Scientist: The target is a bacterial HTH cro/C1-type domain-containing protein, and its site spans helices and loops. The target sequence is: MKNSIKVERARHDLTQEALAERLGVSRQTINSMEKGKYVPSTVLALKLADVFGVGVEALFALEESDWQKG

The starting binder is an antibody Fv: VH: QVQLVQSGAEVKKPGASVKVSCKASGYTSTIIAINWMRQAPGQGLEWMGWIKKYLDRITYADKFQGRVTFTLDTSISTAYMELSRLRSDDTAVYYCARQDVGGRSQALDYWGQGTLVTVSS VL: DVVMTQSPLSLPVTLGQPASISCRSSQSLLGLFGITFLHWYLQKPGQSPQLLIYLASNRASGVPDRFSGSGSGTDFTLKISRVEAEDVGVYYCMQILHKRYTFGQGTKLEIK

Structure prediction before any mutation:
């Protein structure tokens, strides 16, 4: 799954630490999400959309590998 | 209906400061993100910066860094822009505008009526 | 900062005819997933600016369907299918991709 969290965070002048504090997660969680190593829960994805003031589809997109487990 | 009402026109001397208020009234009493713009006579719009209180962040345009301060008092739904060390080329109409966070556009969907600030020697 | 360049700067139009306004950015305004961080505003004579088009192609509430926005990347167009007298004013494009926002210079639409 691709994400634009780093781009959106920069658009709002937020550090990883500031975003993490706002969302109630660790900075490491933000960093792992930005690197594509952690897929957020639905609740966390909706919180990110709320913080950035954009729709969820502006933050995340599926990749072919997301469908391959069949 | 959201309405942004700005403080009245001001005449200032060079070197002074001005503080323009922007109060949300009508339907919504809470404003969480405000942008400030200005427009010199006969000129285009110039962005001065934003305050996103809901993120506790402020960004100023480079040109105004060090001369402008934004504040937002959510208890009275009022934003303020203070510009210091005024000079004649600061003569302009100053606008506040609400940034649409909840509607997901992030557009400036409601604008104040503007405040004329005249700096004369 | 992202430089926004509008053309033409002055646009005289005959009532009932189409009009087209161009806006170019010095950097792509396309987000990673197809969101384009560009808005259009209209400032009618003696009034505050008002939102016209958001995110390149979406009409704001109350905006007539004769207005449309298009484009992505660096080139954007605002079109009016049939100009009416009430469309007179200065049109501005605005980018919000970067944390420091910028406006284009404005395009003054007037009836000839």
């Amino acid at each position: 799954m691709k994400n634009s969290i780093k781009v959106e965070r920069a658009r709002h002048d937020l550090t990883q630490e500031a975003l993490a504090e706002r969302l109630g997660v660790s900075r490491q969680t933000i960093n792992s999400m930005e690197k594509g190593k952690y897929v957020p829960s639905t609740v966390l994805a909706l919180k990110l959309a709320d913080v950035f003031g954009v729709g969820v589809e502006a933050l995340f997109a599926l990749e072919e590998s997301d469908w391959q487990k069949g | 209906q959201v309405q942004l009402v700005q403080s009245g026109a001001e005449v200032k001397k060079p070197g002074a400061s001005v503080k323009v208020s922007c109060k949300a009234s009508g339907y919504t009493s809470t404003i969480i993100a405000i942008n400030w713009m200005r427009q010199a006579p006969g000129q285009g719009l110039e962005w001065m910066g934003w305050i996103k209180k809901y993120l506790d962040r402020i960004t100023y345009a480079d040109k105004f860094q060090g001369r402008v301060t934004f504040t937002l008092d959510t208890s009275i739904s009022t934003a303020y822009m203070e510009l210091s060390r005024l000079r004649s080329d600061d003569t302009a109409v100053y606008y506040c505008a609400r940034q649409d966070v909840g509607g997901r556009s992030q557009a400036l969907d409601y604008w104040g009526q503007g405040t004329l600030v005249t700096v004369s020697s | 900062d992202v430089v926004m360049t509008q053309s033409p700067l002055s646009l005289p139009v005959t009532l009932g005819q189409p009009a087209s306004i161009s806006c170019r950015s010095s950097q792509s305004l396309l987000g990673l997933f197809g969101i384009t961080f560009l808005h259009w505003y209209l400032q009618k004579p003696g009034q505050s600016p008002q939102l016209l088009i958001y995110l390149a192609s979406n009409r704001a509430s109350g905006v007539p369907d004769r207005f449309s926005g298009s484009g992505s990347g660096t080139d954007f167009t605002l079109k009016i299918s049939r100009v009416e007298a009430e469309d007179v004013g200065v049109y501005y494009c605005m980018q919000i991709l970067h944390k420091r926002y910028t406006f284009g210079q404005g395009t003054k639409l007037e009836i000839k």

Colleague: Numbering is sequential along each chain. Residues marked heavy or light are the binder's, and the rest are the target's. All structures and binding changes here are computed, with none confirmed by measurement. Each mutant is compared with the template, the best design so far.

Scientist: Heavy Lys52 hydrogen-bonds to His12. Might the heavy Lys52Asn mutant be expected to bind more poorly?

Colleague: Yes, poorer binding is expected. No reliable pose emerges, but asparagine may be too short to reach His12.

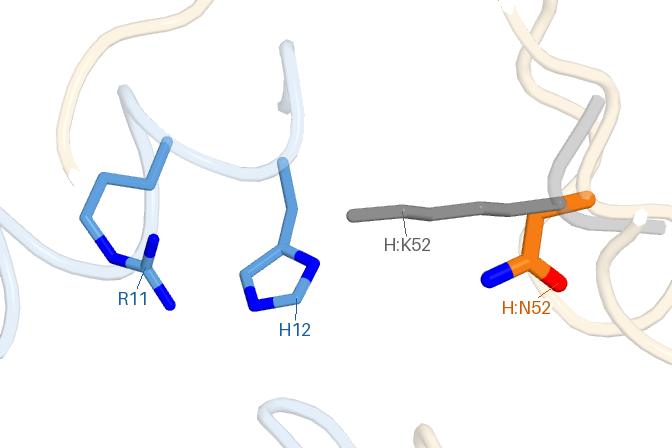
Heavy Lys52Asn overlaid on the template's pose near Arg11 and His12, with the old side chain gray, the new one orange and target residues blue. Throughout, dashed lines are the polar contacts of just the one model drawn; some don't hold up in repeat predictions, and the text doesn't count them.

Scientist: Heavy Gln106, in CDR-H3, hydrogen-bonds to Arg11 and the Phe52 backbone. Does heavy Gln106Asn disrupt association?

Colleague: Yes, association is predicted to suffer. The pose is uncertain, though the same amide on a shorter chain probably cannot bridge both partners.

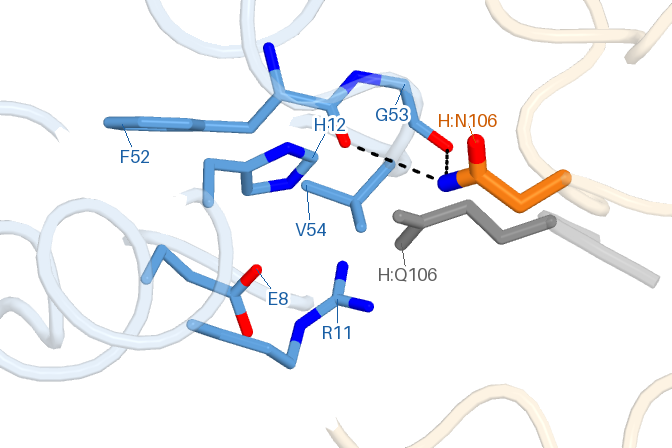
Heavy Gln106Asn near Arg11, His12 and Phe52.

Scientist: Heavy Ile31 has no stable contact, and light Leu97 only grazes Arg11. Is heavy Ile31Arg + light Leu97Ala tolerated without loss of affinity?

Colleague: Yes, and predicted affinity even improves greatly, making this the template. Heavy Arg31 rests against Asp50, forming a salt bridge and a hydrogen bond to its backbone. Light Ala97 still grazes Arg11, and heavy Arg104 gains a bond to the Val54 backbone. The new charge pair plausibly helps, but neither change is tested alone.

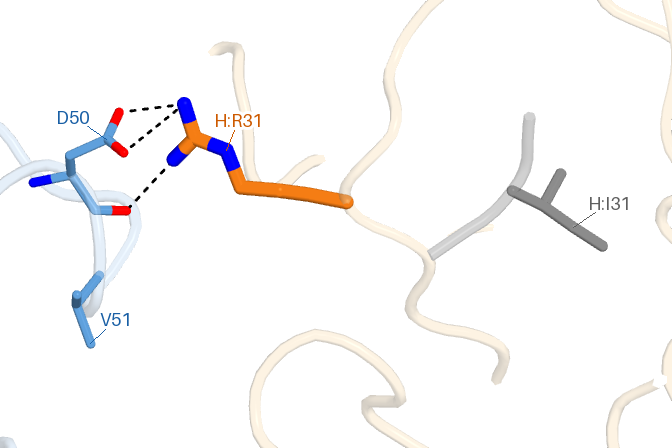
Heavy Ile31Arg near Asp50 and Val51, with the old binder overlaid on the new pose.

Scientist: Heavy Asp56 forms a salt bridge with Arg22, and the backbone of light Ile96 hydrogen-bonds to Arg11. Does heavy Asp56Thr + light Ile96Tyr leave affinity intact?

Colleague: No, computed affinity drops sharply, with no dependable pose. Threonine gives up the charge and tyrosine may crowd Arg11, so either could be responsible.

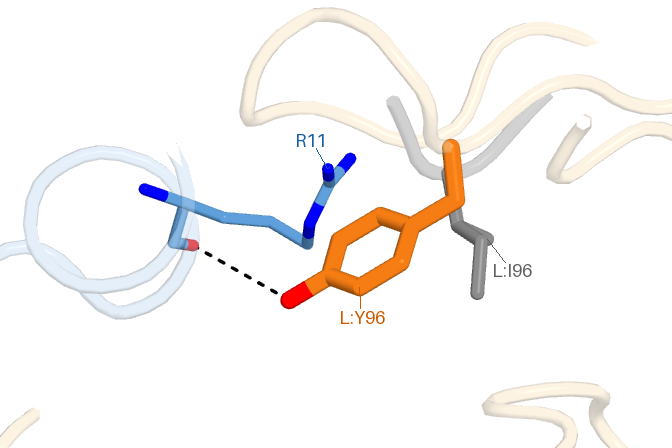
Light Ile96Tyr beside Arg11.

Scientist: Heavy Val101 just brushes Gly53. Is binding gained or reduced with heavy Val101Phe?

Colleague: Gained, by prediction, and the change is carried forward. The ring lies against His12, and heavy Thr59 gains a hydrogen bond to Asp13, while heavy Arg104 loses its bonds to the Ala49 and Val54 backbones. Phenylalanine probably fills space that valine leaves empty.

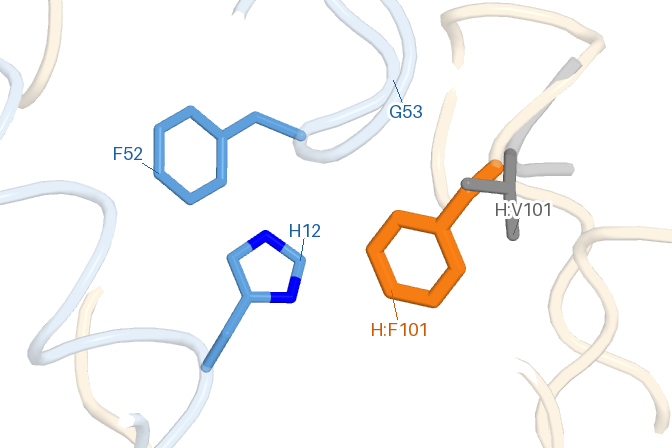
Heavy Val101Phe near His12, Phe52 and Gly53.

Scientist: The template retains the bonds from heavy Lys52 to His12 and from the light Ile96 backbone to Arg11. Does heavy Lys52Ile + light Ile96Glu reduce binding?

Colleague: Yes, modelled binding falls steeply, and the pose is unresolved. Isoleucine cannot make lysine's hydrogen bond, and glutamate may unsettle the loop despite the positive Arg11 nearby. Their effects cannot be separated.

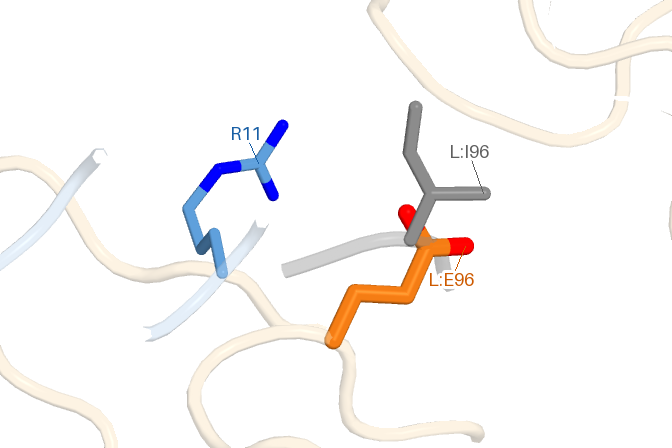
Light Ile96Glu beside Arg11.

Scientist: Light Phe33, in CDR-L1, contacts Lys2, Asn3, Leu59, Phe60 and Ala61, and shares a backbone hydrogen bond with Ala58. Might light Phe33Gly be expected to bind more poorly?

Colleague: No, it is expected to bind better, and it becomes the template. Glycine only skims Glu57, but light Leu32 now reaches Phe60 and Ala61, and the light Ala97 backbone bonds to Arg11. A smaller, more flexible residue may let the neighbouring leucine settle onto this hydrophobic patch.

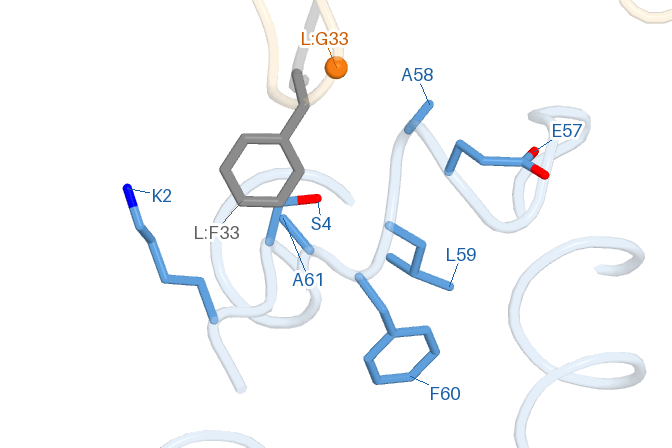
Light Phe33Gly near Lys2, Ser4 and Glu57 through Ala61.

Scientist: Heavy Arg31 pairs with Asp50, while light Leu32 covers Asn3, Ser4 and Ala58 through Ala61. Does heavy Arg31Asn + light Leu32Lys disrupt association?

Colleague: Yes, severe disruption is predicted, without a trustworthy pose. Removing a salt bridge and putting a charge on a largely nonpolar patch could both be costly, in unknown shares.

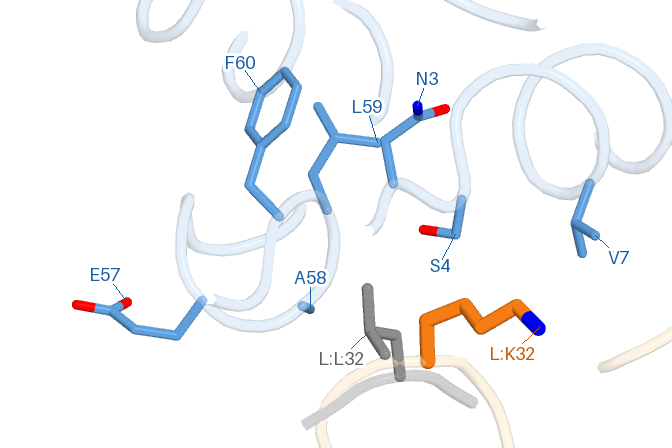
Light Leu32Lys overlaid on the template's pose near Asn3, Ser4, Leu59 and Phe60.

Scientist: Light Ile35 sits against Ala58. Is light Ile35Tyr tolerated without loss of affinity?

Colleague: No, a loss of affinity is predicted. Yet tyrosine touches Val54, Glu57 and Ala58 and hydrogen-bonds to Glu57 and the Gly55 backbone. Heavy Phe101 and light Gly33 gain contacts too. These gains don't explain the loss.

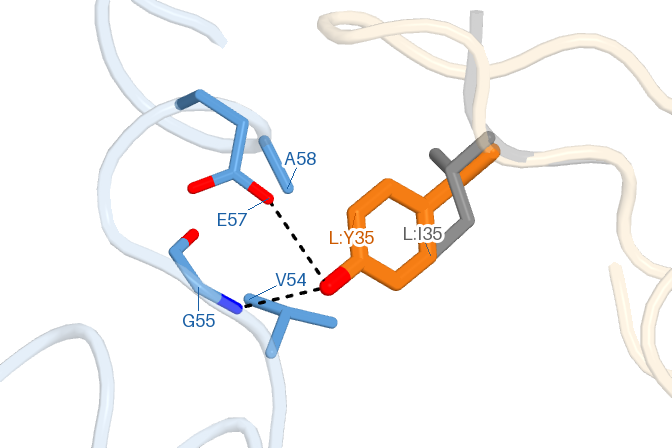
Light Ile35Tyr near Val54, Gly55, Glu57 and Ala58.

Scientist: Heavy Trp50, in CDR-H2, lies against His12 and Asp13. Does heavy Trp50Phe leave affinity intact?

Colleague: No, predicted affinity drops. Phenylalanine makes no lasting contact, and both the heavy Asp56 salt bridge to Arg22 and the light Ala97 bond to Arg11 disappear. The smaller ring probably cannot span the gap.

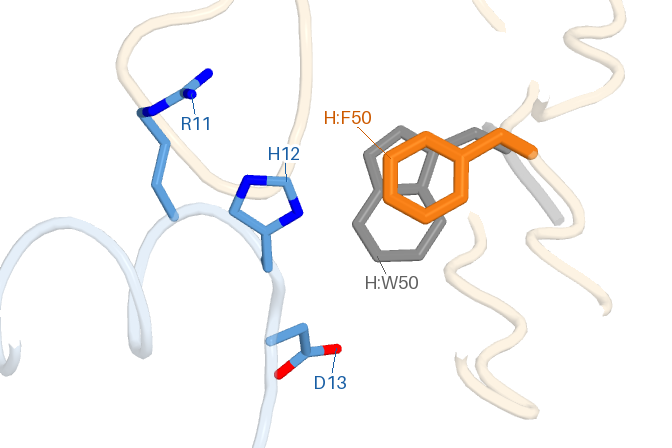
Heavy Trp50Phe near Arg11, His12 and Asp13.

Scientist: Heavy Tyr54 hydrogen-bonds to Arg22 through its own backbone. Is binding gained or reduced with heavy Tyr54Ile?

Colleague: Reduced, in the prediction. Isoleucine hardly reaches Arg22 and Asp50. Heavy Leu55 and heavy Phe101 gain packing, but heavy Arg31 loses its packing against Asp50, and heavy Gln106 its bond to Arg11. A side chain branched near the backbone may shift the loop and its neighbours.

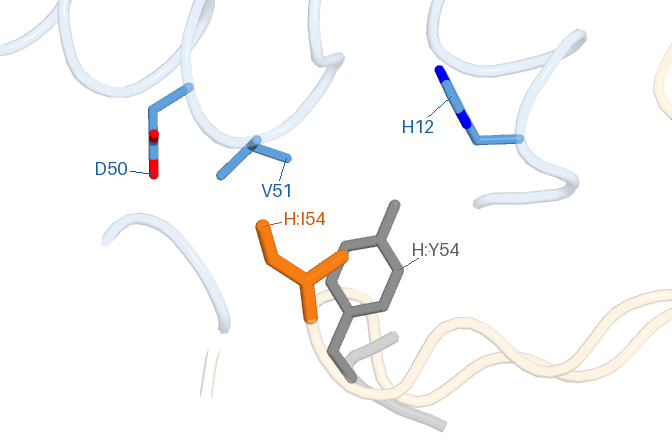
Heavy Tyr54Ile near His12, Asp50 and Val51.

Scientist: Heavy Thr59 hydrogen-bonds to Asp13. Does heavy Thr59His reduce binding?

Colleague: No, computed binding roughly holds, and the template stays. Histidine also bonds to Asp13, suggesting that either donor serves.

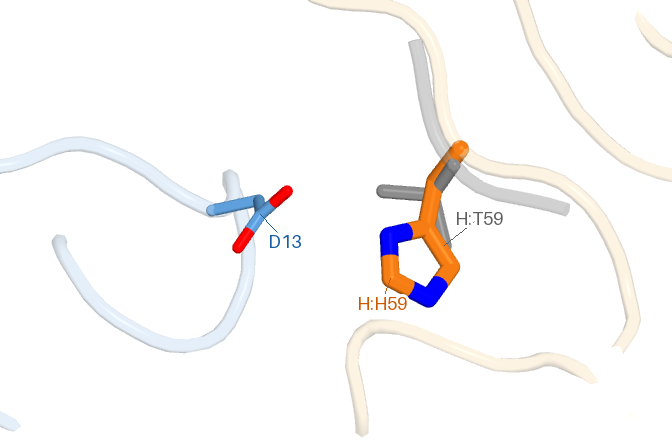
Heavy Thr59His beside Asp13.

Scientist: Heavy Arg104 rests on Val54 and Gly55. Might heavy Arg104Tyr be expected to bind more poorly?

Colleague: No, similar binding is expected, so arginine stays. Tyrosine covers Gly53 and Val54, which suggests that charge is dispensable here.

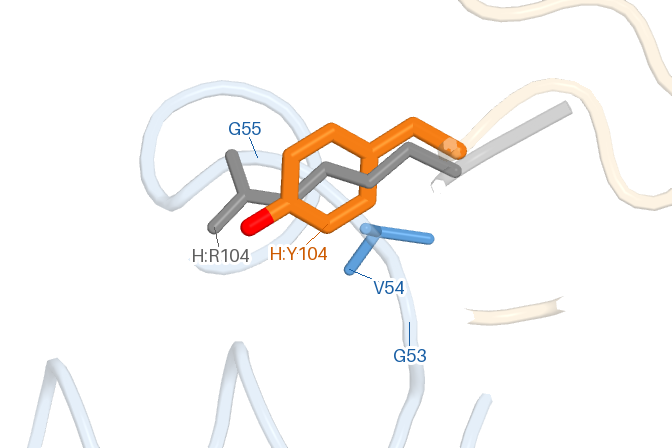
Heavy Arg104Tyr near Gly53, Val54 and Gly55.

Scientist: The backbone of light Ala97 bonds to Arg11. Does light Ala97Gln disrupt association?

Colleague: No, modelled association is essentially unaffected, and alanine is kept. The bond survives, presumably because it needs no particular side chain. Heavy Arg31 loses packing against Asp50 and heavy Leu55 its backbone bond to Arg22, at little apparent cost.

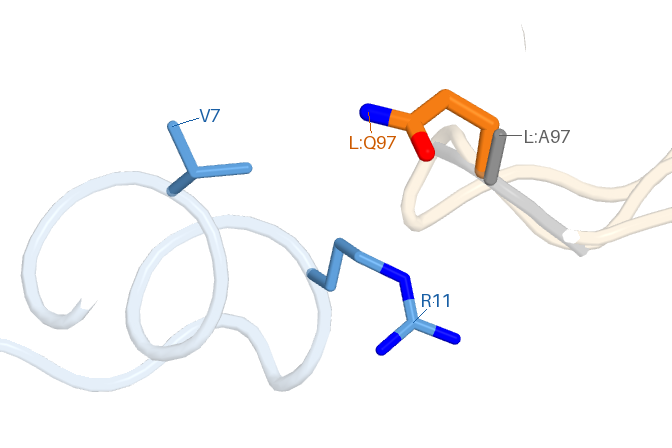
Light Ala97Gln near Val7 and Arg11.

Scientist: Returning to heavy Arg104, against Val54 and Gly55, is heavy Arg104Lys tolerated without loss of affinity?

Colleague: Yes, with predicted affinity about unchanged, so the template stands. Lysine contacts Gly53 and Val54, its long chain probably packing much as arginine's does. Heavy Arg31's packing against Asp50 and heavy Tyr54's bond to Arg22 lapse without evident penalty.

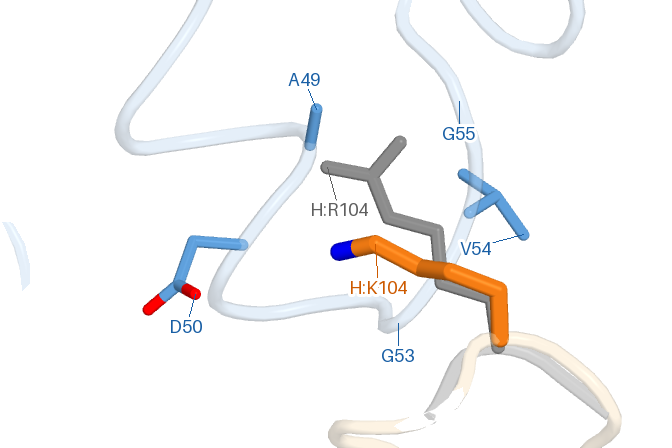
Heavy Arg104Lys near Asp50, Gly53, Val54 and Gly55.

Scientist: Which design ranks best overall?

Colleague: The one carrying heavy Ile31Arg + heavy Val101Phe + light Phe33Gly + light Leu97Ala. It is predicted to bind far better than the start, with a confidently modelled interface. Its sequence is: VH: QVQLVQSGAEVKKPGASVKVSCKASGYTSTRIAINWMRQAPGQGLEWMGWIKKYLDRITYADKFQGRVTFTLDTSISTAYMELSRLRSDDTAVYYCARQDFGGRSQALDYWGQGTLVTVSS VL: DVVMTQSPLSLPVTLGQPASISCRSSQSLLGLGGITFLHWYLQKPGQSPQLLIYLASNRASGVPDRFSGSGSGTDFTLKISRVEAEDVGVYYCMQIAHKRYTFGQGTKLEIK

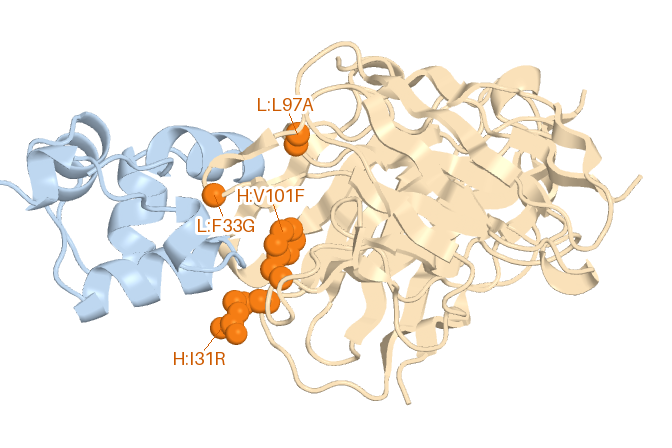
The final complex, with the target pale blue, the binder pale orange and side chains that differ from the start as orange spheres.

Scientist: What does this target want from a binder?

Colleague: The predictions favor surrounding Arg11, His12 and Asp13. That means large aromatics, heavy Trp50 and heavy Phe101, against His12, and long polar side chains, heavy Lys52 and heavy Gln106, reaching His12 and Arg11. The backbones of light Ile96 and light Ala97 also hold Arg11, while heavy Arg57 and light Lys99 meet Asp13 with positive charge.

Farther out, they favor a hydrophobic light Leu32 beside a small light Gly33, and opposite charges for Asp50 and Arg22 from heavy Arg31 and heavy Asp56, although that leucine and those charges are varied only in double mutants. Heavy positions 59 and 104 and light position 97 allow some variety.

They disfavor shortening heavy Trp50, Lys52 or Gln106, and placing isoleucine at heavy position 54 or tyrosine at light position 35. Replacing light Ile96 also looks risky, on paired evidence alone. Extra contacts by themselves do not guarantee better predicted binding.